# A minibinder against hemerythrin, change by change

The target was hemerythrin from Pseudomonadota: MNIDRFKREHVDLMVAVGALRELVQAGVREHADSIVQQLVSMSGAIRLHLAAEDRVLYPALVASSDPLIAQTGRVFQEEMGGLAATYMAFVSRWNIASAIADDPQGFRDEANVVFKALHHRVQRENQELYPLADRV

The starting design was an 87-residue minibinder: SDAEMARLFAQLRRAEEMTTEERGNLADGFVRLAKSRANNDEEIRKFLEGFKELGENELADIFIDAILDDLTPEQRERFLRLYREVQ

This is the structural model for those sequences.
């Protein structure tokens, strides 16, 4: 399994999340247009990364003859699946600058939930899943 | 529209060489075009023939899944029916 692409994508995704965080810290209302541009520019990459894990990586692990690898794949599938849809729903709600400017705290609250979930998935994959996936 | 579709498939053939952001932008382009054509069987067939011409391609499968996730249940059923017919 070529896990190096997945690892590089983790780095790129977290850089993009950091850029979004900087805009939010500079002022959500004042930077709503830039926040939308950043959300749109990163959304396809996040969707593809999560879809590749959900549709290719996790099923490959579940199919392993090694019981530890197969069980880890099932756990991640069950606990982490669906984040792509959650992320796209979040983008759909907030991809208009006036929506962000009209409710900056609502944006902050939902963004915090979504990006904490993404960060949690990335961390658990780097620590627990990807070392096993290298062996498949 | 046919020119746009051809441009997207040419990019998909090179997608493994793209950056993470470039592949994401390509996927967004496919999803937008597919949604705009999702009620027209002939346009969906053009998409599906384009994917079939790629042969076995992991990114193409992921892009098809991304398209399906963005469609309504009725559009998804139509896309899948035509997908089976093209295979």
């Amino acid at each position: 399994m070529n896990i190096d692409r997945f690892k590089r994508e983790h780095v790129d995704l977290m850089v993009a999340v950091g850029a979004l965080r900087e805009l939010v810290q500079a002022g959500v209302r004042e930077h709503a247009d830039s926040i939308v541009q950043q959300l749109v520019s990163m959304s396809g990459a996040i969707r593809l990364h999560l879809a590749a894990e959900d549709r290719v990586l996790y099923p490959a692990l579940v199919a392993s003859s090694d019981p530890l690898i197969a069980q880890t794949g099932r756990v991640f599938q069950e606990e982490m699946g669906g984040l792509a849809a959650t992320y796209m729903a979040f983008v759909s709600r907030w991809n208009i600058a006036s929506a962000i400017a009209d409710d900056p705290q609502g944006f902050r609250d939902e963004a915090n939930v979504v990006f904490k979930a993404l960060h949690h998935r990335v961390q658990r994959e780097n620590q627990e899943l990807y070392p096993l996936a290298d062996r498949v | 529209s046919d020119a746009e579709m051809a441009r997207l498939f040419a990019q998909l053939r090179r997608a493994e060489e793209m950056t993470t952001e470039e592949r994401g932008n390509l996927a967004d382009g496919f999803v937008r075009l597919a949604k705009s054509r999702a009620n027209n069987d002939e346009e969906i067939r053009k998409f599906l023939e384009g994917f079939k011409e790629l042969g076995e391609n992991e990114l193409a499968d992921i892009f098809i899944d991304a398209i399906l996730d963005d469609l309504t249940p009725e559009q998804r059923e139509r896309f899948l029916r035509l997908y089976r017919e093209v295979q």

All structures, and all judgments of whether a change raised, lowered or preserved binding, were computed rather than measured.

## Helix 4 and its surroundings

The first trial made D69N in binder helix 4, where D69 had no steady contact with the target. The change was flagged as a predicted affinity gain, and the variant became the working design. N69 made no steady contact either, but binder D61 gained a salt bridge to target R55, while binder E16 lost one to target R5. Removing a negative charge may have acted indirectly, though the contacts did not establish how.

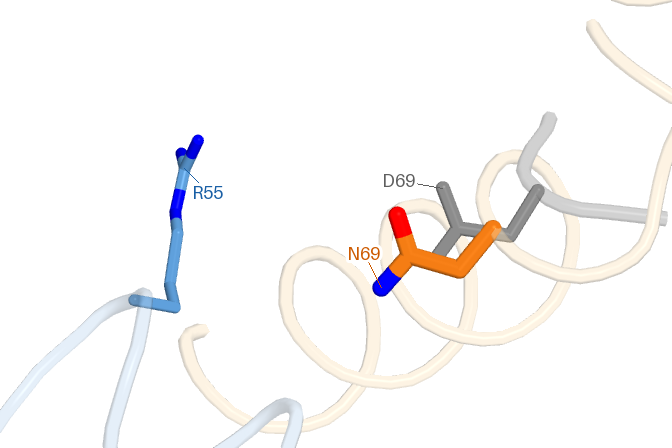
D69N with target R55, showing the old side chain in gray, the new one in orange and target residues in blue. Here and below, any dashes link polar atoms that lie close in one sampled model; only those that persist from model to model count as bonds in the text.

Trial 2 made F63Y, adding a hydroxyl to a helix 4 ring that rested against target L48. Predicted affinity declined sharply, and the variant could not be placed reliably on the target. A polar group is probably costly in this hydrophobic contact.

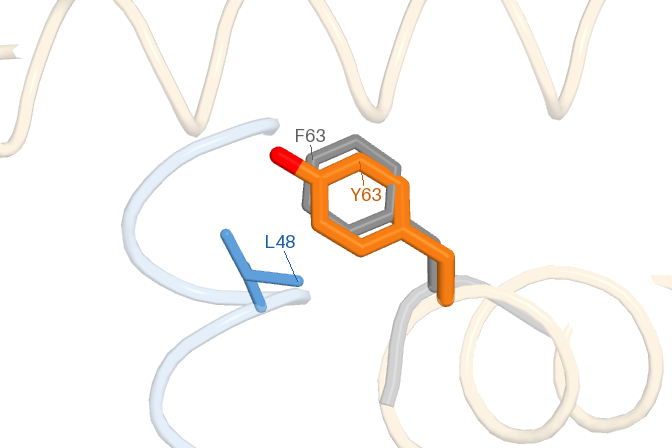
F63Y beside target L48.

## Around target E9 and R5

Trial 3 made R23P/A27G in binder helix 2. R23 had formed a salt bridge with target E9, and both residues had leaned on target L48. The computed verdict was a severely impaired binder, with no dependable bound arrangement. Proline and glycine both tend to destabilize helices and offer less packing surface than the residues they replaced, so either could have been responsible.

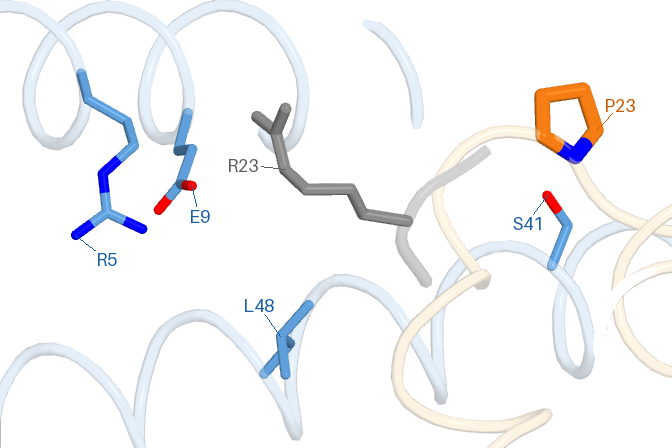
R23P overlaid on the earlier design's pose, with target R5, E9, S41 and L48.

Trial 4 made R23Q alone, replacing the same arginine that touched target E9 and L48. The variant was predicted to engage the target far less strongly than the working design did, and its placement was uncertain. Glutamine suits helices, which suggests that arginine's charge or reach mattered.

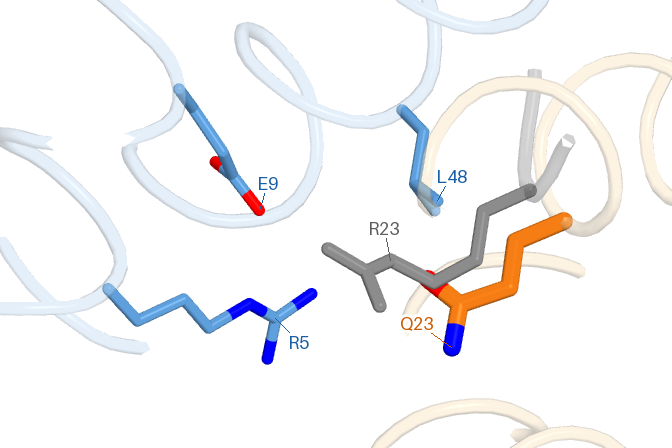
R23Q with target R5, E9 and L48.

Trial 5 made E58D in helix 4, where E58 paired with target R5 and lay against target V56. Engagement was expected to be impaired. D58 held neither contact steadily. Aspartate keeps the charge but is one methylene shorter, so it probably could not reach.

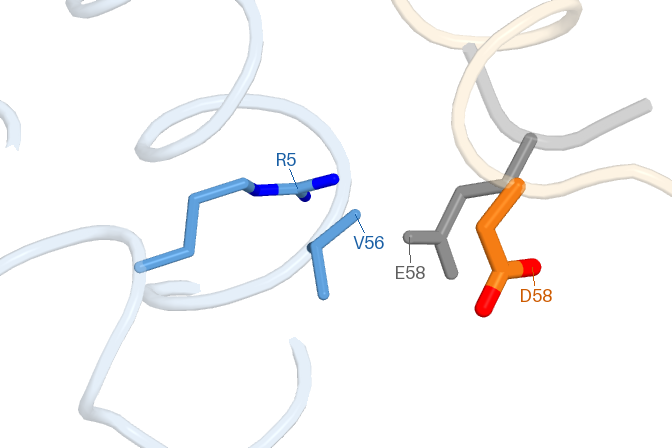
E58D with target R5 and V56.

## Along the target helix from G44 to V56

Trial 6 made D28P/D65R. Binder D28 had a salt bridge to target R47 and a hydrogen bond to the backbone of target G44, while binder D65 lay against target R55. In the prediction this looked like a far worse binder than the working design, with no convincing complex. Proline may have distorted helix 2, or the new arginine may have repelled R55.

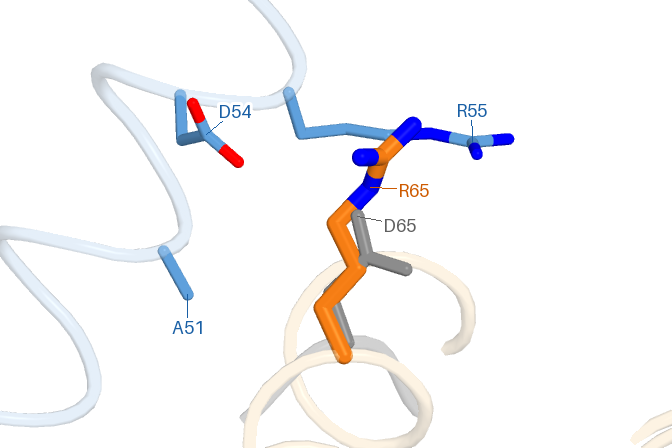
D65R overlaid on the earlier design's pose, with target A51, D54 and R55.

Trial 7 made G24S, where the helix 2 glycine just grazed target G44, A45 and L48. It was flagged as a large predicted affinity loss, and no reliable binding mode emerged. Light contact need not mean spare room: the helices may approach too closely here for even serine.

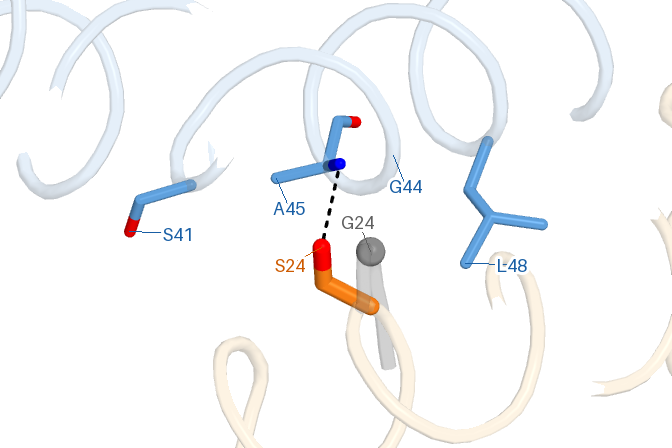
G24S with target S41, G44, A45 and L48.

Trial 8 made I62H/D70W in helix 4. I62 had nestled among target L48, A51, A52, R55 and V56, and D70 had paired with target R47. Modelled affinity fell steeply, leaving the binder's position unresolved. Histidine probably suited the largely nonpolar patch poorly, and tryptophan cannot form a salt bridge, but the trial did not separate these effects.

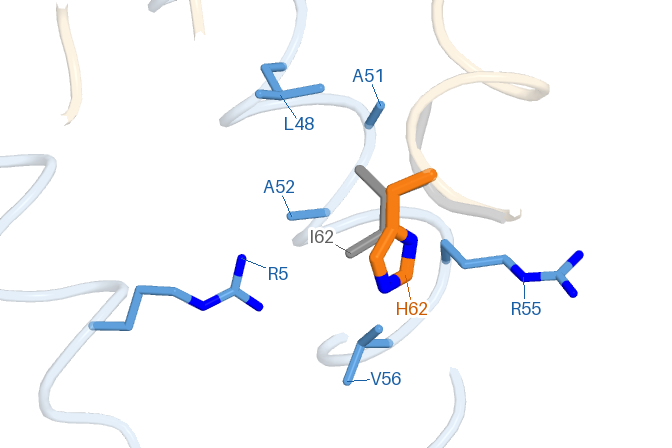
I62H overlaid on the earlier design's pose, with target L48, A51, A52, R55 and V56.

Trial 9 made T20H/G24Q. Binder T20 had sat against target D12 and hydrogen-bonded to it, while binder G24 skimmed target G44, A45 and L48. The computed verdict was a much poorer binder that lacked a trustworthy placement. Crowding at position 24 could explain this alone, leaving histidine's effect unknown.

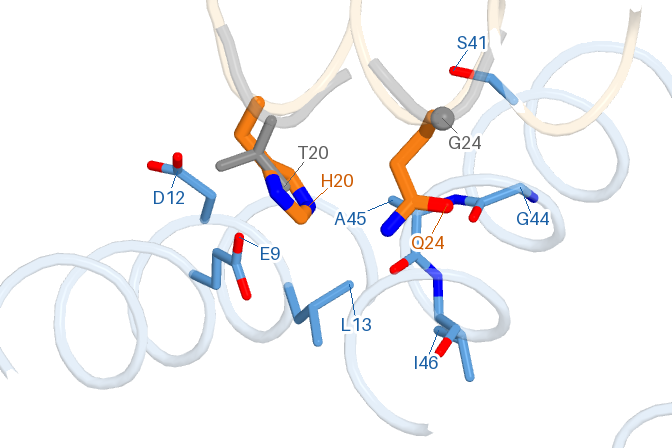
T20H/G24Q overlaid on the earlier design's pose, with target E9, D12, G44 and A45.

## Charged partners: target R5, R47 and E9

Trial 10 made E58Q at the glutamate touching target R5 and V56. The variant was predicted to engage less strongly than the working design did. Q58 still lay against V56 but lost the salt bridge, and R5 paired with binder E16 instead. Together with E58D, this suggested that position 58 needs both length and charge.

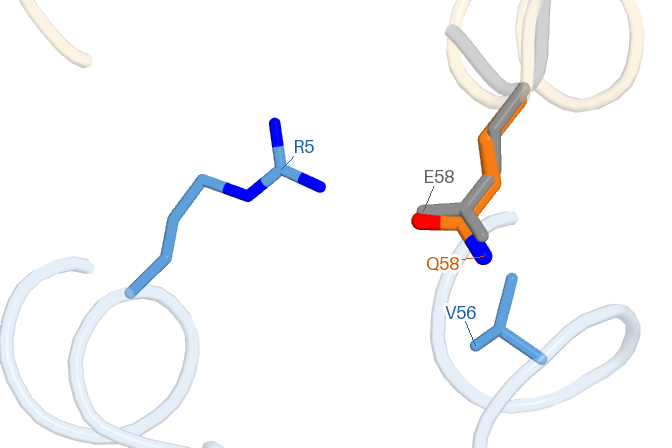
E58Q with target R5 and V56.

Trial 11 made D70N at the aspartate paired with target R47. Engagement was expected to be greatly impaired, and no credible complex was found. Asparagine is nearly the same size as aspartate, so the lost charge was the likely cause.

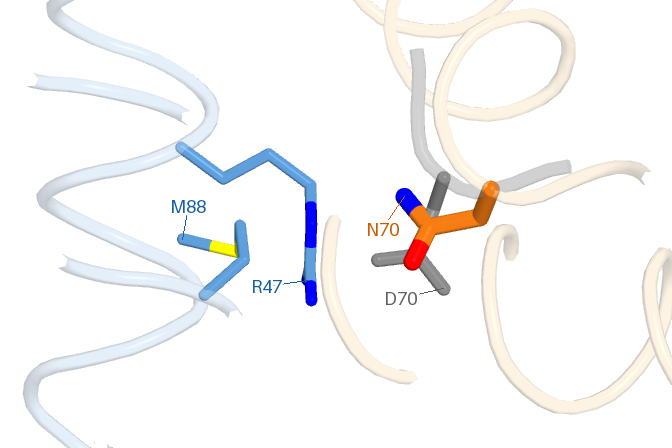
D70N overlaid on the earlier design's pose, with target R47 and M88.

Trial 12 made R23F, again replacing the arginine at target E9 and L48. As modelled, it looked like a much worse binder than the working design and had no well-defined position. A rigid, uncharged ring apparently substituted for arginine no more successfully than glutamine had.

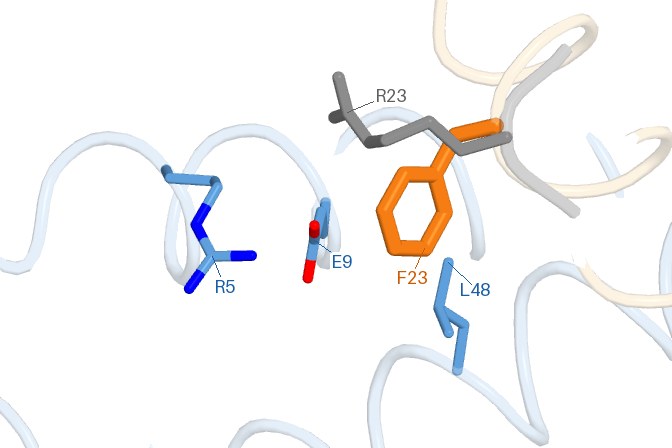
R23F overlaid on the earlier design's pose, with target R5, E9 and L48.

## Facing target S41 and L48

Trial 13 made T20K/G24W, replacing the threonine bonded to target D12 and the glycine beside target G44, A45 and L48. It was flagged as a major predicted affinity loss, without a reliable bound structure. Lysine could in principle pair with D12, but tryptophan probably could not fit. Neither change was tested alone.

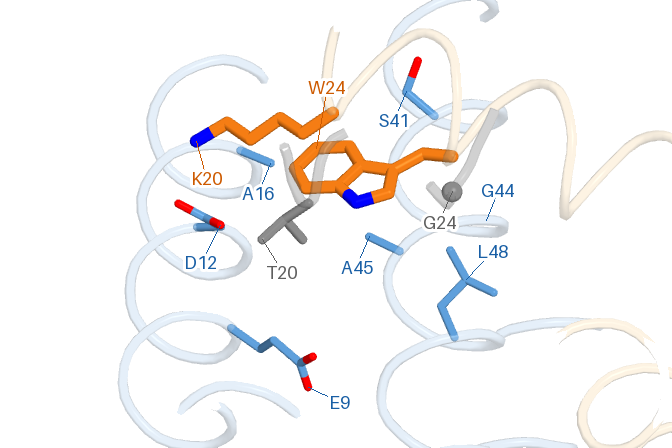
T20K/G24W with target D12, G44, A45 and L48.

Trial 14 made F63H at the ring resting on target L48. Computed affinity dropped sharply, and the binding mode became uncertain. Like tyrosine, histidine is aromatic but more polar than phenylalanine, which strengthened the inference that this position needs a nonpolar side chain.

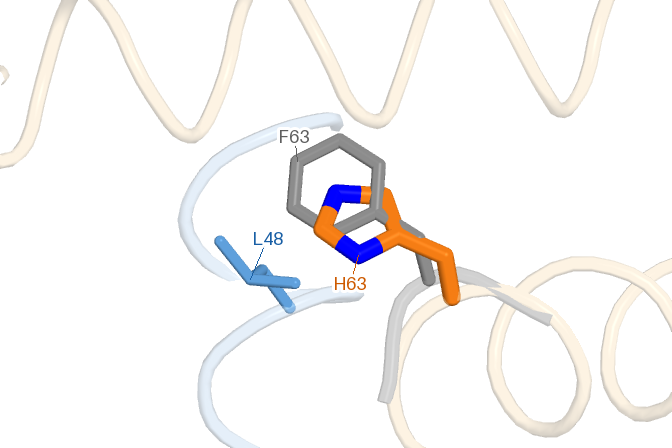
F63H beside target L48.

Trial 15 made E21A/V31L in helix 2. E21 had hydrogen-bonded to target S41, and V31 had pressed against target R47. The computed verdict was an improved binder, and both changes joined D69N in the working design. A21 and L31 only brushed those partners. Binder A66 gained contact with target L48, while binder I62 no longer rested on target R55 and V56. Alanine and leucine favor helices and may have let the binder settle differently, but the contacts did not clearly explain the gain, and neither change could be credited alone.

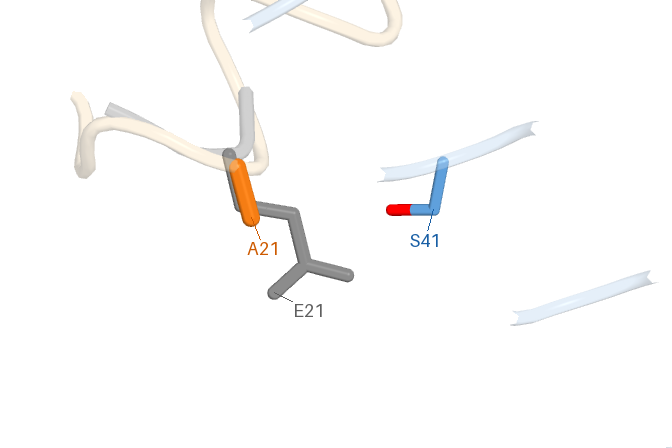
E21A beside target S41.

Trial 16 made G24E, where the glycine still lightly touched target G44, A45 and L48. The variant was predicted to engage far less strongly than the new working design did, and could not be positioned with confidence. Glutamate probably added the cost of burying a charge to the crowding suspected earlier.

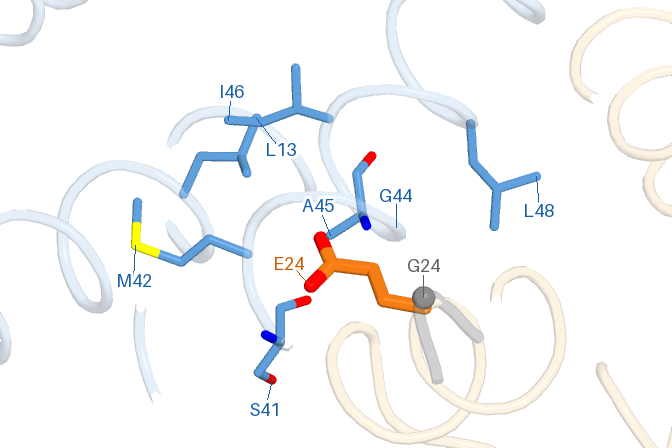
G24E overlaid on the earlier design's pose, with target S41, G44, A45 and L48.

## Around target R47 and R55

Trial 17 made R23I/A66E. By then binder R23 only grazed target E9 and L48, while binder A66 was tucked against target R47 and L48. Engagement was expected to be severely impaired, and no dependable complex emerged. Despite the nearby R47, glutamate may have been too large and polar for alanine's place, though losing R23 could also have been responsible.

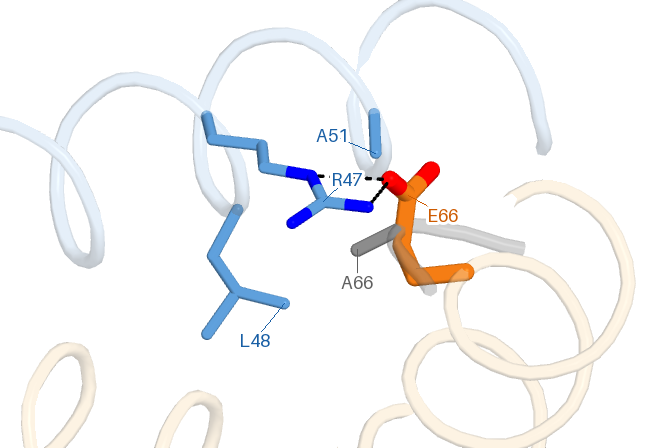
A66E with target R47, L48 and A51.

Trial 18 made D65V, where D65 now formed a salt bridge with target R55. In the prediction it looked like a worse binder than the working design. V65 lay against target A51 and R55, and binder I62 regained its contacts with target R55 and V56. The added packing apparently did not repay the lost charge pair.

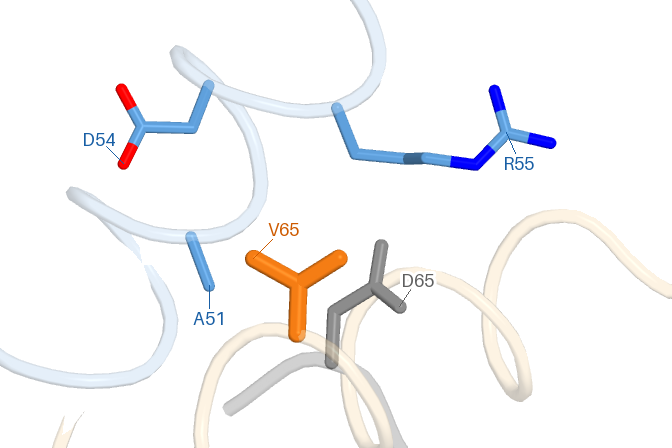
D65V with target A51, D54 and R55.

Trial 19 made D28N at the helix 2 aspartate paired with target R47. It was flagged as a predicted affinity gain and was kept. N28 gave up the salt bridge and hydrogen-bonded to the backbone of target V40. An amide can donate a hydrogen bond to a backbone carbonyl, which a carboxylate cannot, and the exchange may have cost little because binder D70 still paired with R47.

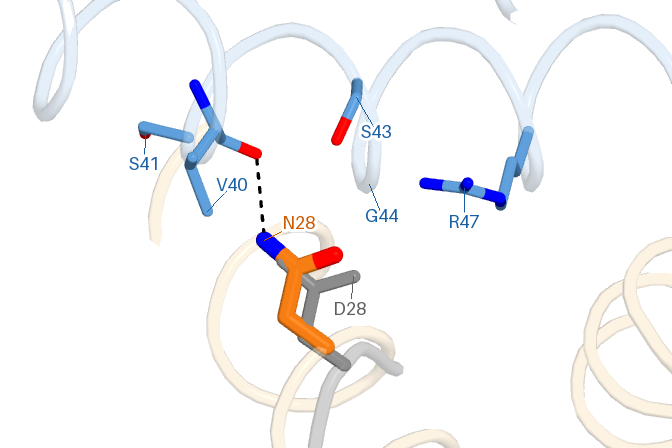
D28N with target V40, S41, S43, G44 and R47.

## The interface as a whole

The best design carried E21A/D28N/V31L/D69N and was predicted to bind far better than the start, with a confidently modelled interface.

Its sequence was: SDAEMARLFAQLRRAEEMTTAERGNLANGFLRLAKSRANNDEEIRKFLEGFKELGENELADIFIDAILNDLTPEQRERFLRLYREVQ

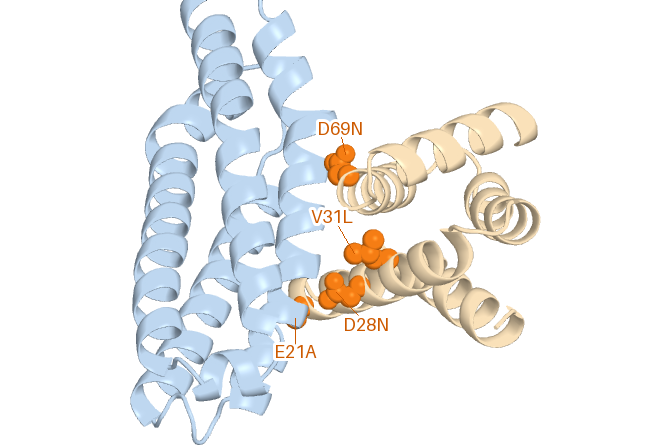
The final complex, with the target in pale blue, the binder in pale orange and side chains that differ from the start as orange spheres.

The predictions favored a nonpolar center, with binder A27, F63 and A66 against target L48, and binder I62 against target A51 and A52. Around it they favored acidic binder residues facing target arginines: E58 at R5, D61 and D65 at R55, and D70 at R47. Charge appeared especially important at position 70, and position 58 also seemed to need glutamate's reach.

On binder helix 2, the favored design had T20 hydrogen-bonded to target D12, N25 to target S41, and a neutral amide at position 28 to the backbone of target V40. It also kept G24 and R23. Every variant replacing either fared far worse, although the salt bridge from R23 to target E9 did not persist.

For this target, the predictions argued against adding a side chain at binder position 24, replacing the arginine at 23, putting a polar ring at 63, shortening the acid at 58, or removing the charge at 58, 65 or 70.